User: The target is the CRISPR type III-B/RAMP module-associated protein Cmr5 from an Acidobacteriota bacterium.

Target sequence: MTSLTLAHRRDIDRSKESLVKAAETLLTEAQVTEIPAKEFGHSQLRNLIAVALETESPAVVLNFIRYQMGRAGRNKGWANVAVGSDKKLGDRFIEEIEKGEVARSLAALPSLSGDAMLRQLAQIELIRHFLGFASRYMKYLDLKRPPRDRGTEEGDRS

Starting nanobody, numbered sequentially: QVQLQESGGGLVQAGGSLRLSCTASGRTSRLSVMGWFRQAPGKDREFVAAISRSGGSTDNAGSVKGRFTISRDNAKNTVYLQMNSLKPEDTAVYYCAAARYYRNRAEDDFDYWGQGTQVTVSS

A model of the two together, with the target as the first chain:
Amino acid sequence: MTSLTLAHRRDIDRSKESLVKAAETLLTEAQVTEIPAKEFGHSQLRNLIAVALETESPAVVLNFIRYQMGRAGRNKGWANVAVGSDKKLGDRFIEEIEKGEVARSLAALPSLSGDAMLRQLAQIELIRHFLGFASRYMKYLDLKRPPRDRGTEEGDRS
Amino acid sequence: QVQLQESGGGLVQAGGSLRLSCTASGRTSRLSVMGWFRQAPGKDREFVAAISRSGGSTDNAGSVKGRFTISRDNAKNTVYLQMNSLKPEDTAVYYCAAARYYRNRAEDDFDYWGQGTQVTVSS
């Protein structure tokens, strides 16, 4: 069987509150509003969500995050370290997926042992929810950025 | 694109206090962090303190923790370093620095620099 059961989907639904809290905590602790909008914002999360929607492999999502952290040029916000911490923004997302609330939510589902494909489907589904919650919260946080951040971007036509 | 201007350096006796200021001008909306480094004679430039764009978070080197406080006034685009309980070991040129995004405390990760201001702590 290569699809999630109703029981799995109901358990995933029960995980959503903790995933929301984890997503909002991640963005707050990463101090994403301190990163200029040109370097990181809602559009970067939309790009990550698009990757997550186009694959059933969690590894593809993690690979994309690592790629973004390593790129040269503009939009280096994925590599930003919040003042007073030592974690890059991208690593915070990877850690939530591999060891944090996404991983804990996956472990709380009914047994998936012996079915690697069901485990992978459940994991990518949880990732998609988590990223969606982060994207919605990022949209909210973008409104709290300094007006100069947004005005400078609009007035800086190059 | 960004100019940083320090002020407030000078001579002070051990145990005394000084307040450094750094005013940013130009395209400051692209900065995520501002901070201070210092360089003593014969030594490498070292991290002192950093403050987030909003002023909500700070980072201090262990050697100055509890004695130095970084703060900012966003209306003036100015960052302050309040230096208390000064020691002769704090004698250095203090540089204001800023970055578009914060990677770590290394000087190579800061994009913009002031000219420096001398702080001398006499015993």

Advisor: All structures and binding effects here are computational predictions, not experimental measurements.

User: Is the S29F/S52N/Y101F/D109Y mutant a tighter or looser binder than the starting design?

Advisor: Neither; predicted affinity is about the same. In CDR2, N52 hydrogen-bonds to target Q31 instead of E34. In CDR3, F101 adds packing on target P36 and N75, while F29 and Y109 make little contact. The pose shifts and binder Y102 loses a backbone hydrogen bond, so gains and losses may cancel.

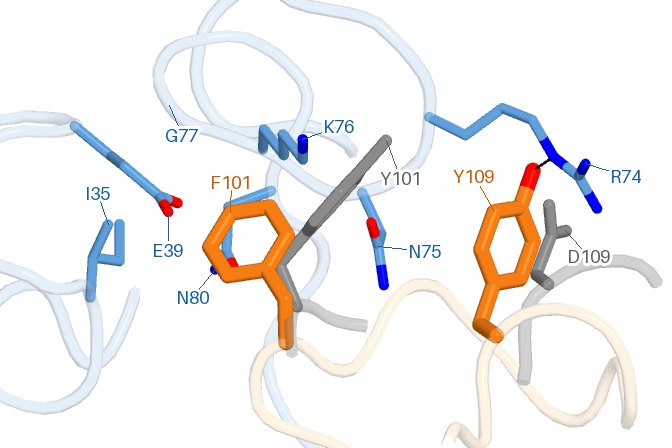
Y101F and D109Y near target R74, K76 and N80, with old side chains gray, new ones orange and target residues blue. In every panel, a dashed line is a polar contact in that particular model; the description keeps to bonds found in a majority of the models.

User: How does S52N/N104G affect the bound state?

Advisor: It is predicted to be stabilised, making this the best design so far. Asparagine's longer amide side chain reaches target Q31, giving up serine's hydrogen bond to E34 but still packing on E34 and V83. Position 104 makes no lasting contact either way, though glycine could alter the loop, so the credit can't be divided.

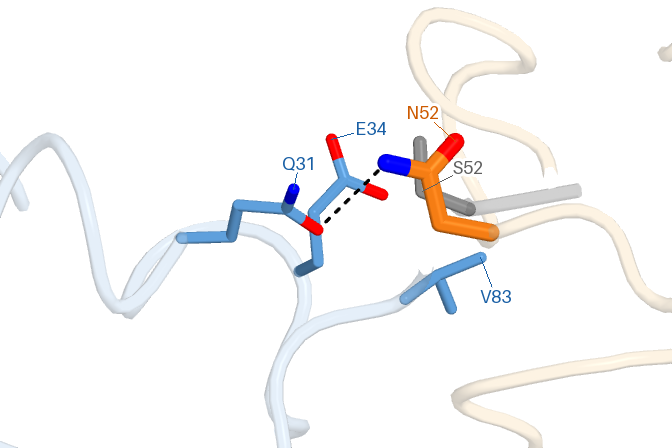
S52N beside target Q31, E34 and V83.

User: Tighter or looser binding after R53Y/R103I?

Advisor: Much looser, by prediction. Binder R53 forms a salt bridge with target D149 and a hydrogen bond to the T33 backbone. Uncharged tyrosine loses both, which probably outweighs the new packing of I103 on target A79.

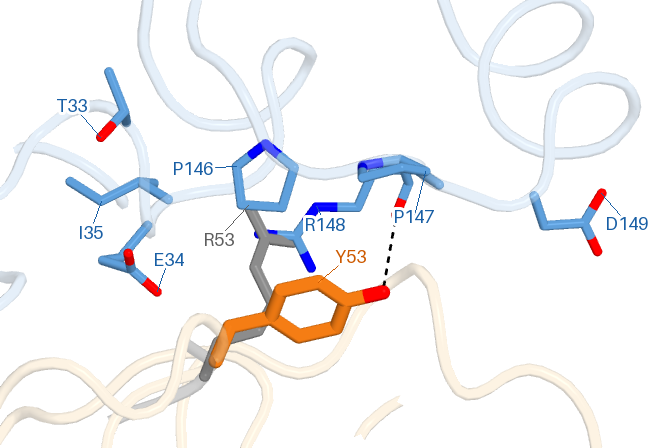
R53Y near target T33, E34 and D149.

User: I'm considering ordering I51Y/S54E. Does it bind better or worse than the best design so far?

Advisor: Far worse in the prediction, with no reliable pose. Binder S54 hydrogen-bonds to target E34 through both backbone and side chain, and glutamate would put like charges together. I51 only grazes target V83, but tyrosine might crowd CDR2.

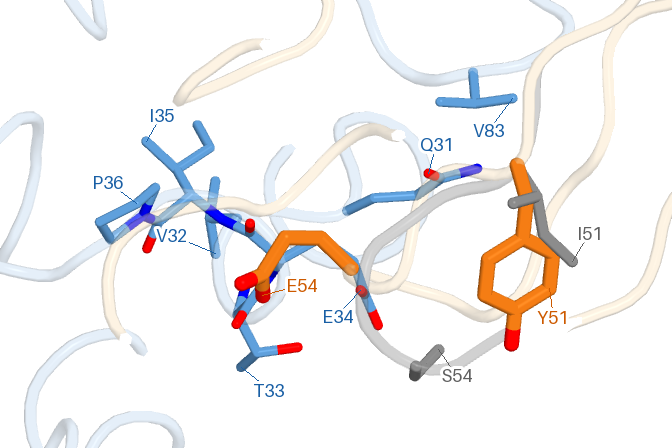
I51Y/S54E laid onto the earlier pose, near target E34 and V83.

User: Is V33M/R103Y an improvement?

Advisor: No, it's a large predicted step backward, and the binder's placement becomes uncertain. V33 in CDR1 only brushes target V83, as R103 does A79 and V81. Such light contacts don't explain the drop.

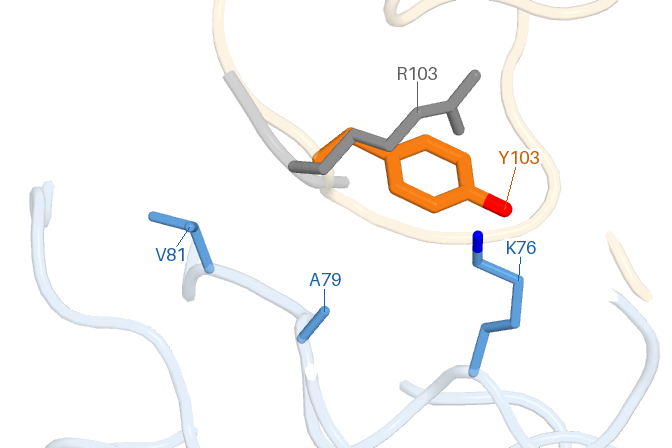
R103Y laid onto the earlier pose, near target K76, A79 and V81.

User: Is R53K/S54K/S57E/Y102F tighter or looser?

Advisor: The model has it much looser, without a convincing pose. Three mutations replace CDR2 side chains that hydrogen-bond to target Q31, T33 and E34, a plausible cause. Y102 hydrogen-bonds through its backbone, which phenylalanine could also do.

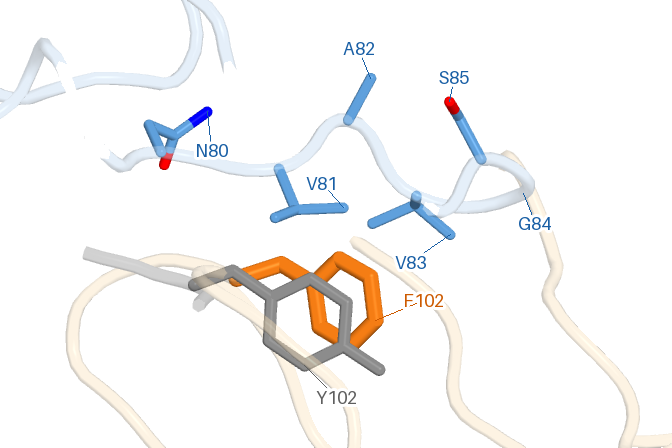
Y102F beside target N80, V81 and V83.

User: What does N52W/S57L do to the bound state?

Advisor: It is predicted to be strongly destabilised, and no dependable pose emerges. Binder N52 and S57 both hydrogen-bond to target Q31 while resting on V83. Larger hydrophobic residues would probably forfeit those bonds and crowd the spot.

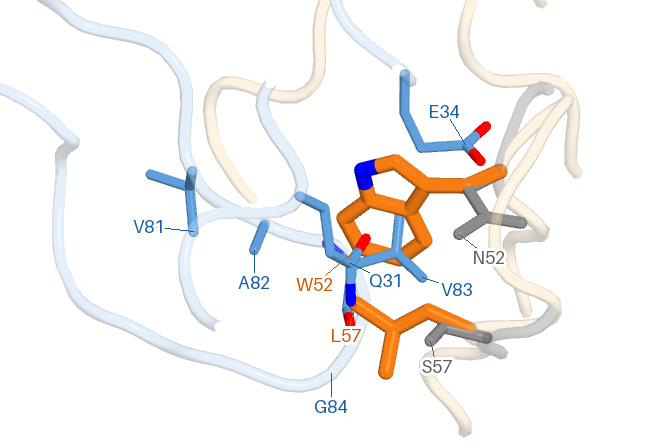
N52W/S57L laid onto the earlier pose, near target Q31, E34 and V83.

User: Tighter or looser after G56T/Y101L?

Advisor: Tighter, as computed, so this becomes the best design so far. Binder Y101 lies against target K76, A79 and N80; leucine keeps K76 and N80, leaves A79, and adds E39 and G77. Its branched side chain may fit better than a flat ring. T56 gains a faint contact with target E34 and could also contribute.

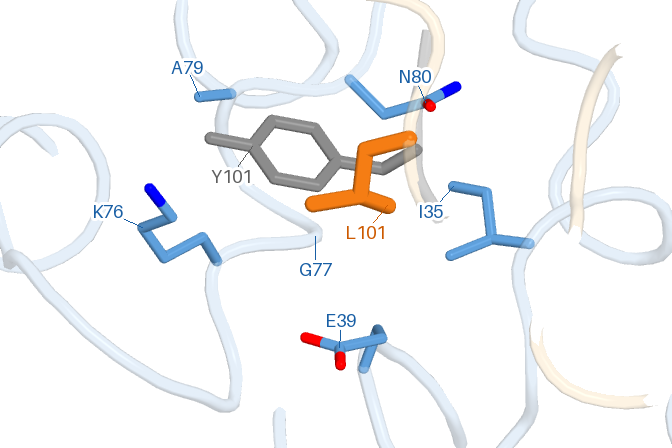
Y101L among target E39, K76, G77 and N80.

User: Would S29F/L31I/D108E/D109Y bind better or worse?

Advisor: Better; predicted binding improves, and all four mutations carry forward. Only position 29 in CDR1 steadily touches the target, packing on R148 before and after. An aromatic ring can pair well with arginine, but the contacts don't settle the cause. S29F and D109Y also appear in the first mutant, which shows no predicted gain, so context may matter.

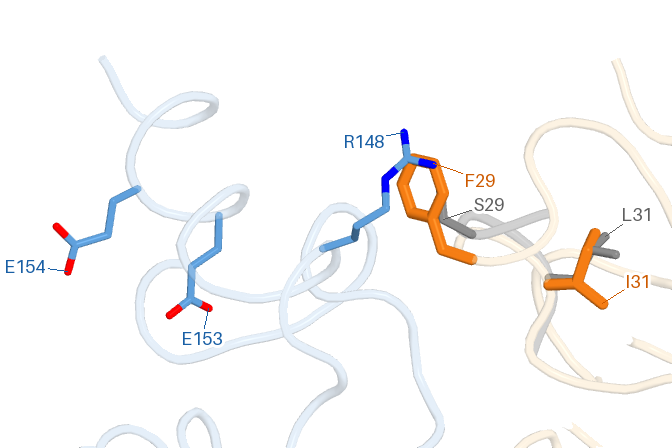
S29F and L31I near target R148, E153 and E154.

User: Does R53L/Y102L improve on the best design so far?

Advisor: No, it's predicted to be a big step backward. L102 keeps tyrosine's backbone hydrogen bonds to target N80 and V81 and its packing on V83. L53 loses the salt bridge to target D149 and the bonds to the T33 and E34 backbone, making it the likelier cause.

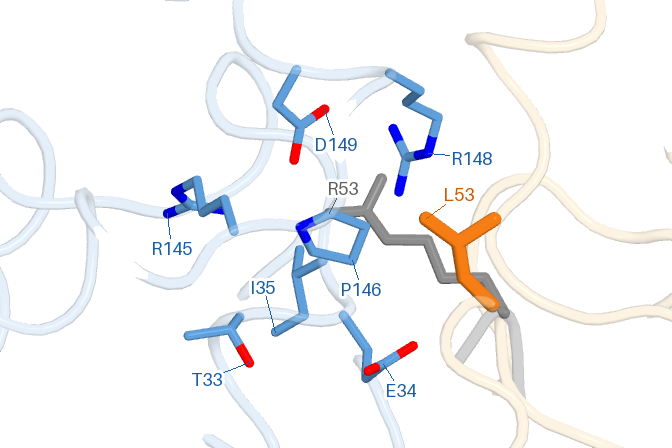
R53L near target T33, E34 and D149.

User: Is the R53K/L101F mutant a tighter or looser binder?

Advisor: Looser, according to the prediction. K53 retains only its own backbone hydrogen bond to target E34, suggesting that positive charge can't replace arginine's reach and multiple donors. F101 also loses leucine's packing on target E39 and G77.

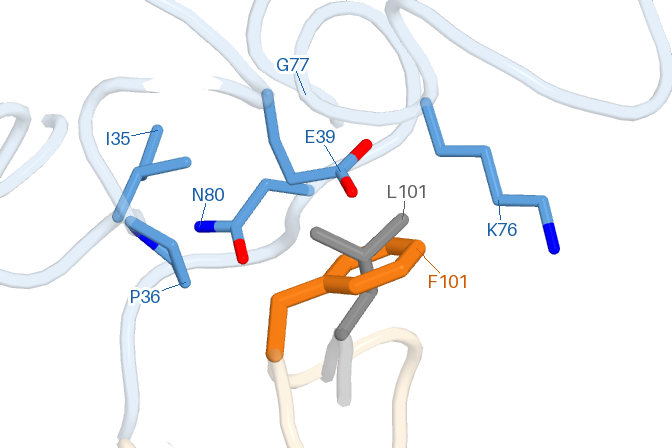
L101F near target E39, K76, G77 and N80.

User: How would you characterise the bound state after R30W/S57M/D59N/L101E?

Advisor: Greatly destabilised in the model, with no trustworthy pose. E101 would bring negative charge near target E39, and M57 would likely drop the bond to target Q31. Binder R30 lies against target K38, while D59 scarcely reaches V83 and G84; their roles are unclear.

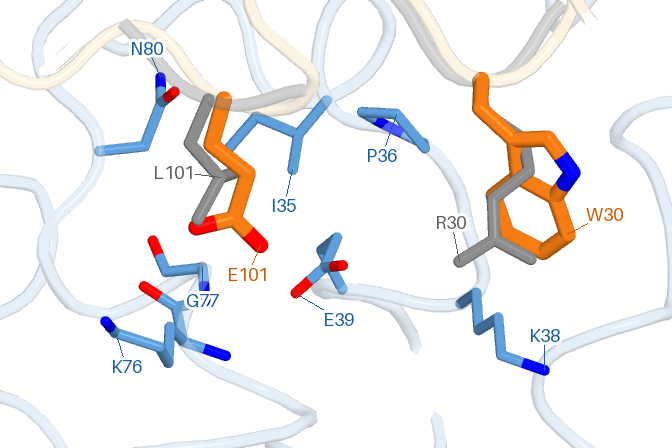
L101E and R30W laid onto the earlier pose, near target K38, E39 and K76.

User: Tighter or looser with D59W/L101N?

Advisor: Predicted binding is far looser, and the pose is unresolved. Polar asparagine may be a poor substitute for leucine's packing between target E39 and K76. Tryptophan also adds bulk where binder D59 just skims the target.

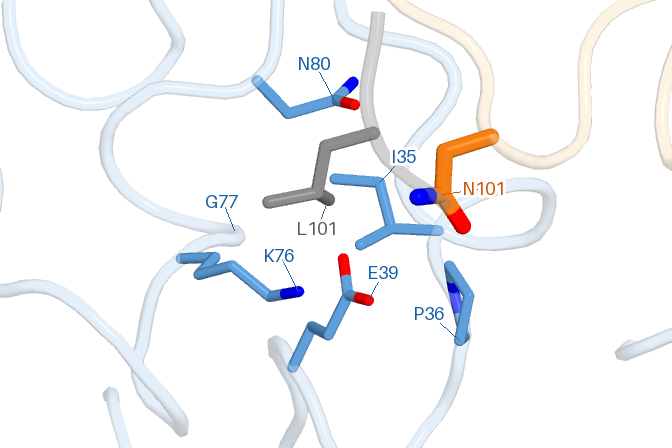
L101N near target E39, K76 and N80.

User: If I order R53P/S57R/T58W/Y102N, should I expect better or worse binding?

Advisor: Worse; predicted binding drops and the pose shifts. Proline has no backbone NH to donate, and P53 merely rests on target E34, without arginine's hydrogen bonds or salt bridge. R57 loses the bond to target Q31, and W58 stays marginal. N102 adds a bond to the target's V81 backbone, apparently too little to compensate.

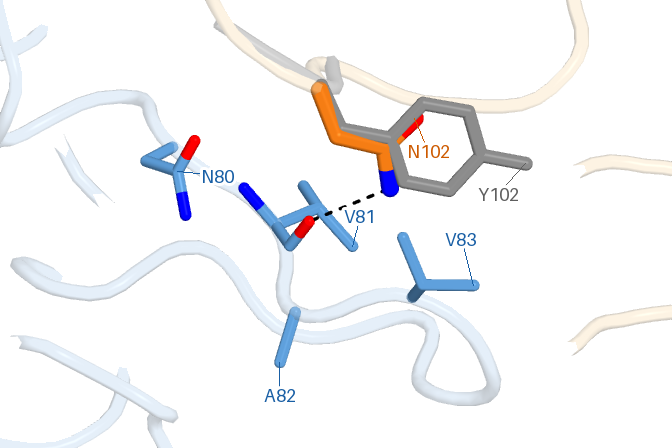
Y102N beside target N80, V81 and V83.

User: Is F29L/S57I/L101H/R103K an improvement?

Advisor: No, the prediction puts it far behind. H101 gains a hydrogen bond to target E39 but leaves K76, G77 and N80. I57 and binder Y102 lose their bonds to target Q31 and N80, respectively. These losses probably dominate, since L29 still packs on target R148 and K103 touches only lightly.

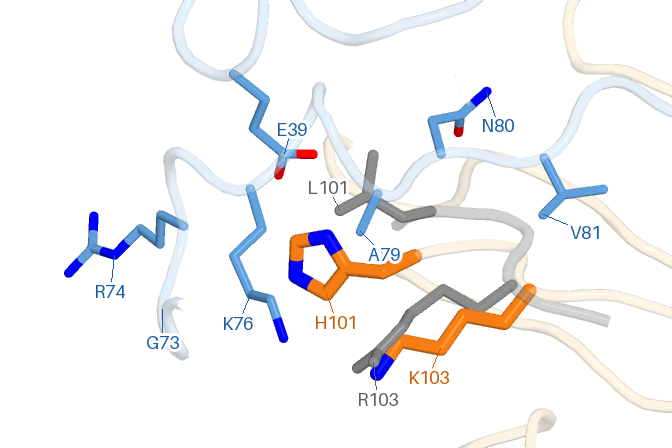
L101H and R103K near target E39, K76, N80 and V81.

User: Is R30P/S32G tighter or looser?

Advisor: Neither; predicted affinity roughly matches the best design so far. P30 removes a positive charge beside target K38, and the CDR1 backbone gains hydrogen bonds to target R148. G32 gives up only faint contacts. Binder R53 switches its salt bridge from target D149 to E34, so the changes may balance out.

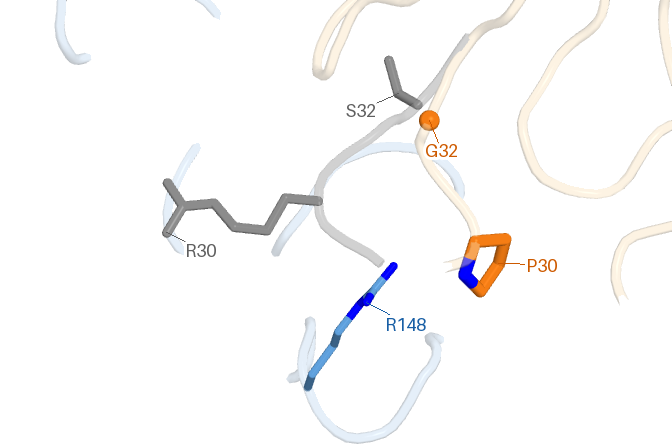
R30P/S32G near target R148, with the old binder laid onto the new pose.

User: What is the impact of S32H/Y102A on the bound state?

Advisor: Its predicted stability is essentially unaltered, although the pose shifts. A102 stops packing on target V83 but keeps both backbone hydrogen bonds to N80 and V81, suggesting these matter more than the ring. H32, like serine, makes only glancing contact.

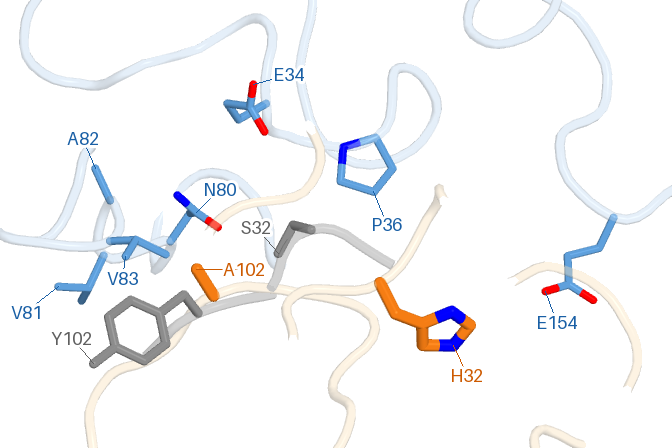
S32H/Y102A near target N80, V81, V83 and E154.

User: Which design is best overall, and what does this target want?

Advisor: The best carries S29F/L31I/S52N/G56T/Y101L/N104G/D108E/D109Y. It is predicted to bind far better than the start, with a confidently modelled interface.

Final sequence: QVQLQESGGGLVQAGGSLRLSCTASGRTFRISVMGWFRQAPGKDREFVAAINRSGTSTDNAGSVKGRFTISRDNAKNTVYLQMNSLKPEDTAVYYCAAARLYRGRAEEYFDYWGQGTQVTVSS

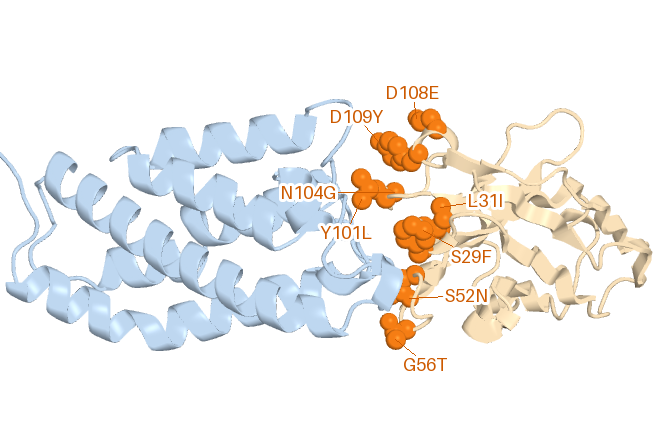
The final complex, with the target pale blue, the binder pale orange and side chains that differ from the start as orange spheres.

The predictions favor a polar CDR2: arginine at 53 to engage target T33, E34 and D149, and small hydrogen-bonding residues N52, S54 and S57 facing target Q31 and E34. In CDR3, they favor leucine at 101 against target E39, K76, G77 and N80. Binder position 102 pairs its backbone with target N80 and V81, and its side chain seems less important. In CDR1, F29 on target R148 may help.

They argue against replacing R53, putting bulky or charged residues at 54 or 57, and placing glutamate, asparagine or histidine at 101. Every mutant combines several mutations, so these preferences are inferences from recurring patterns and modelled contacts.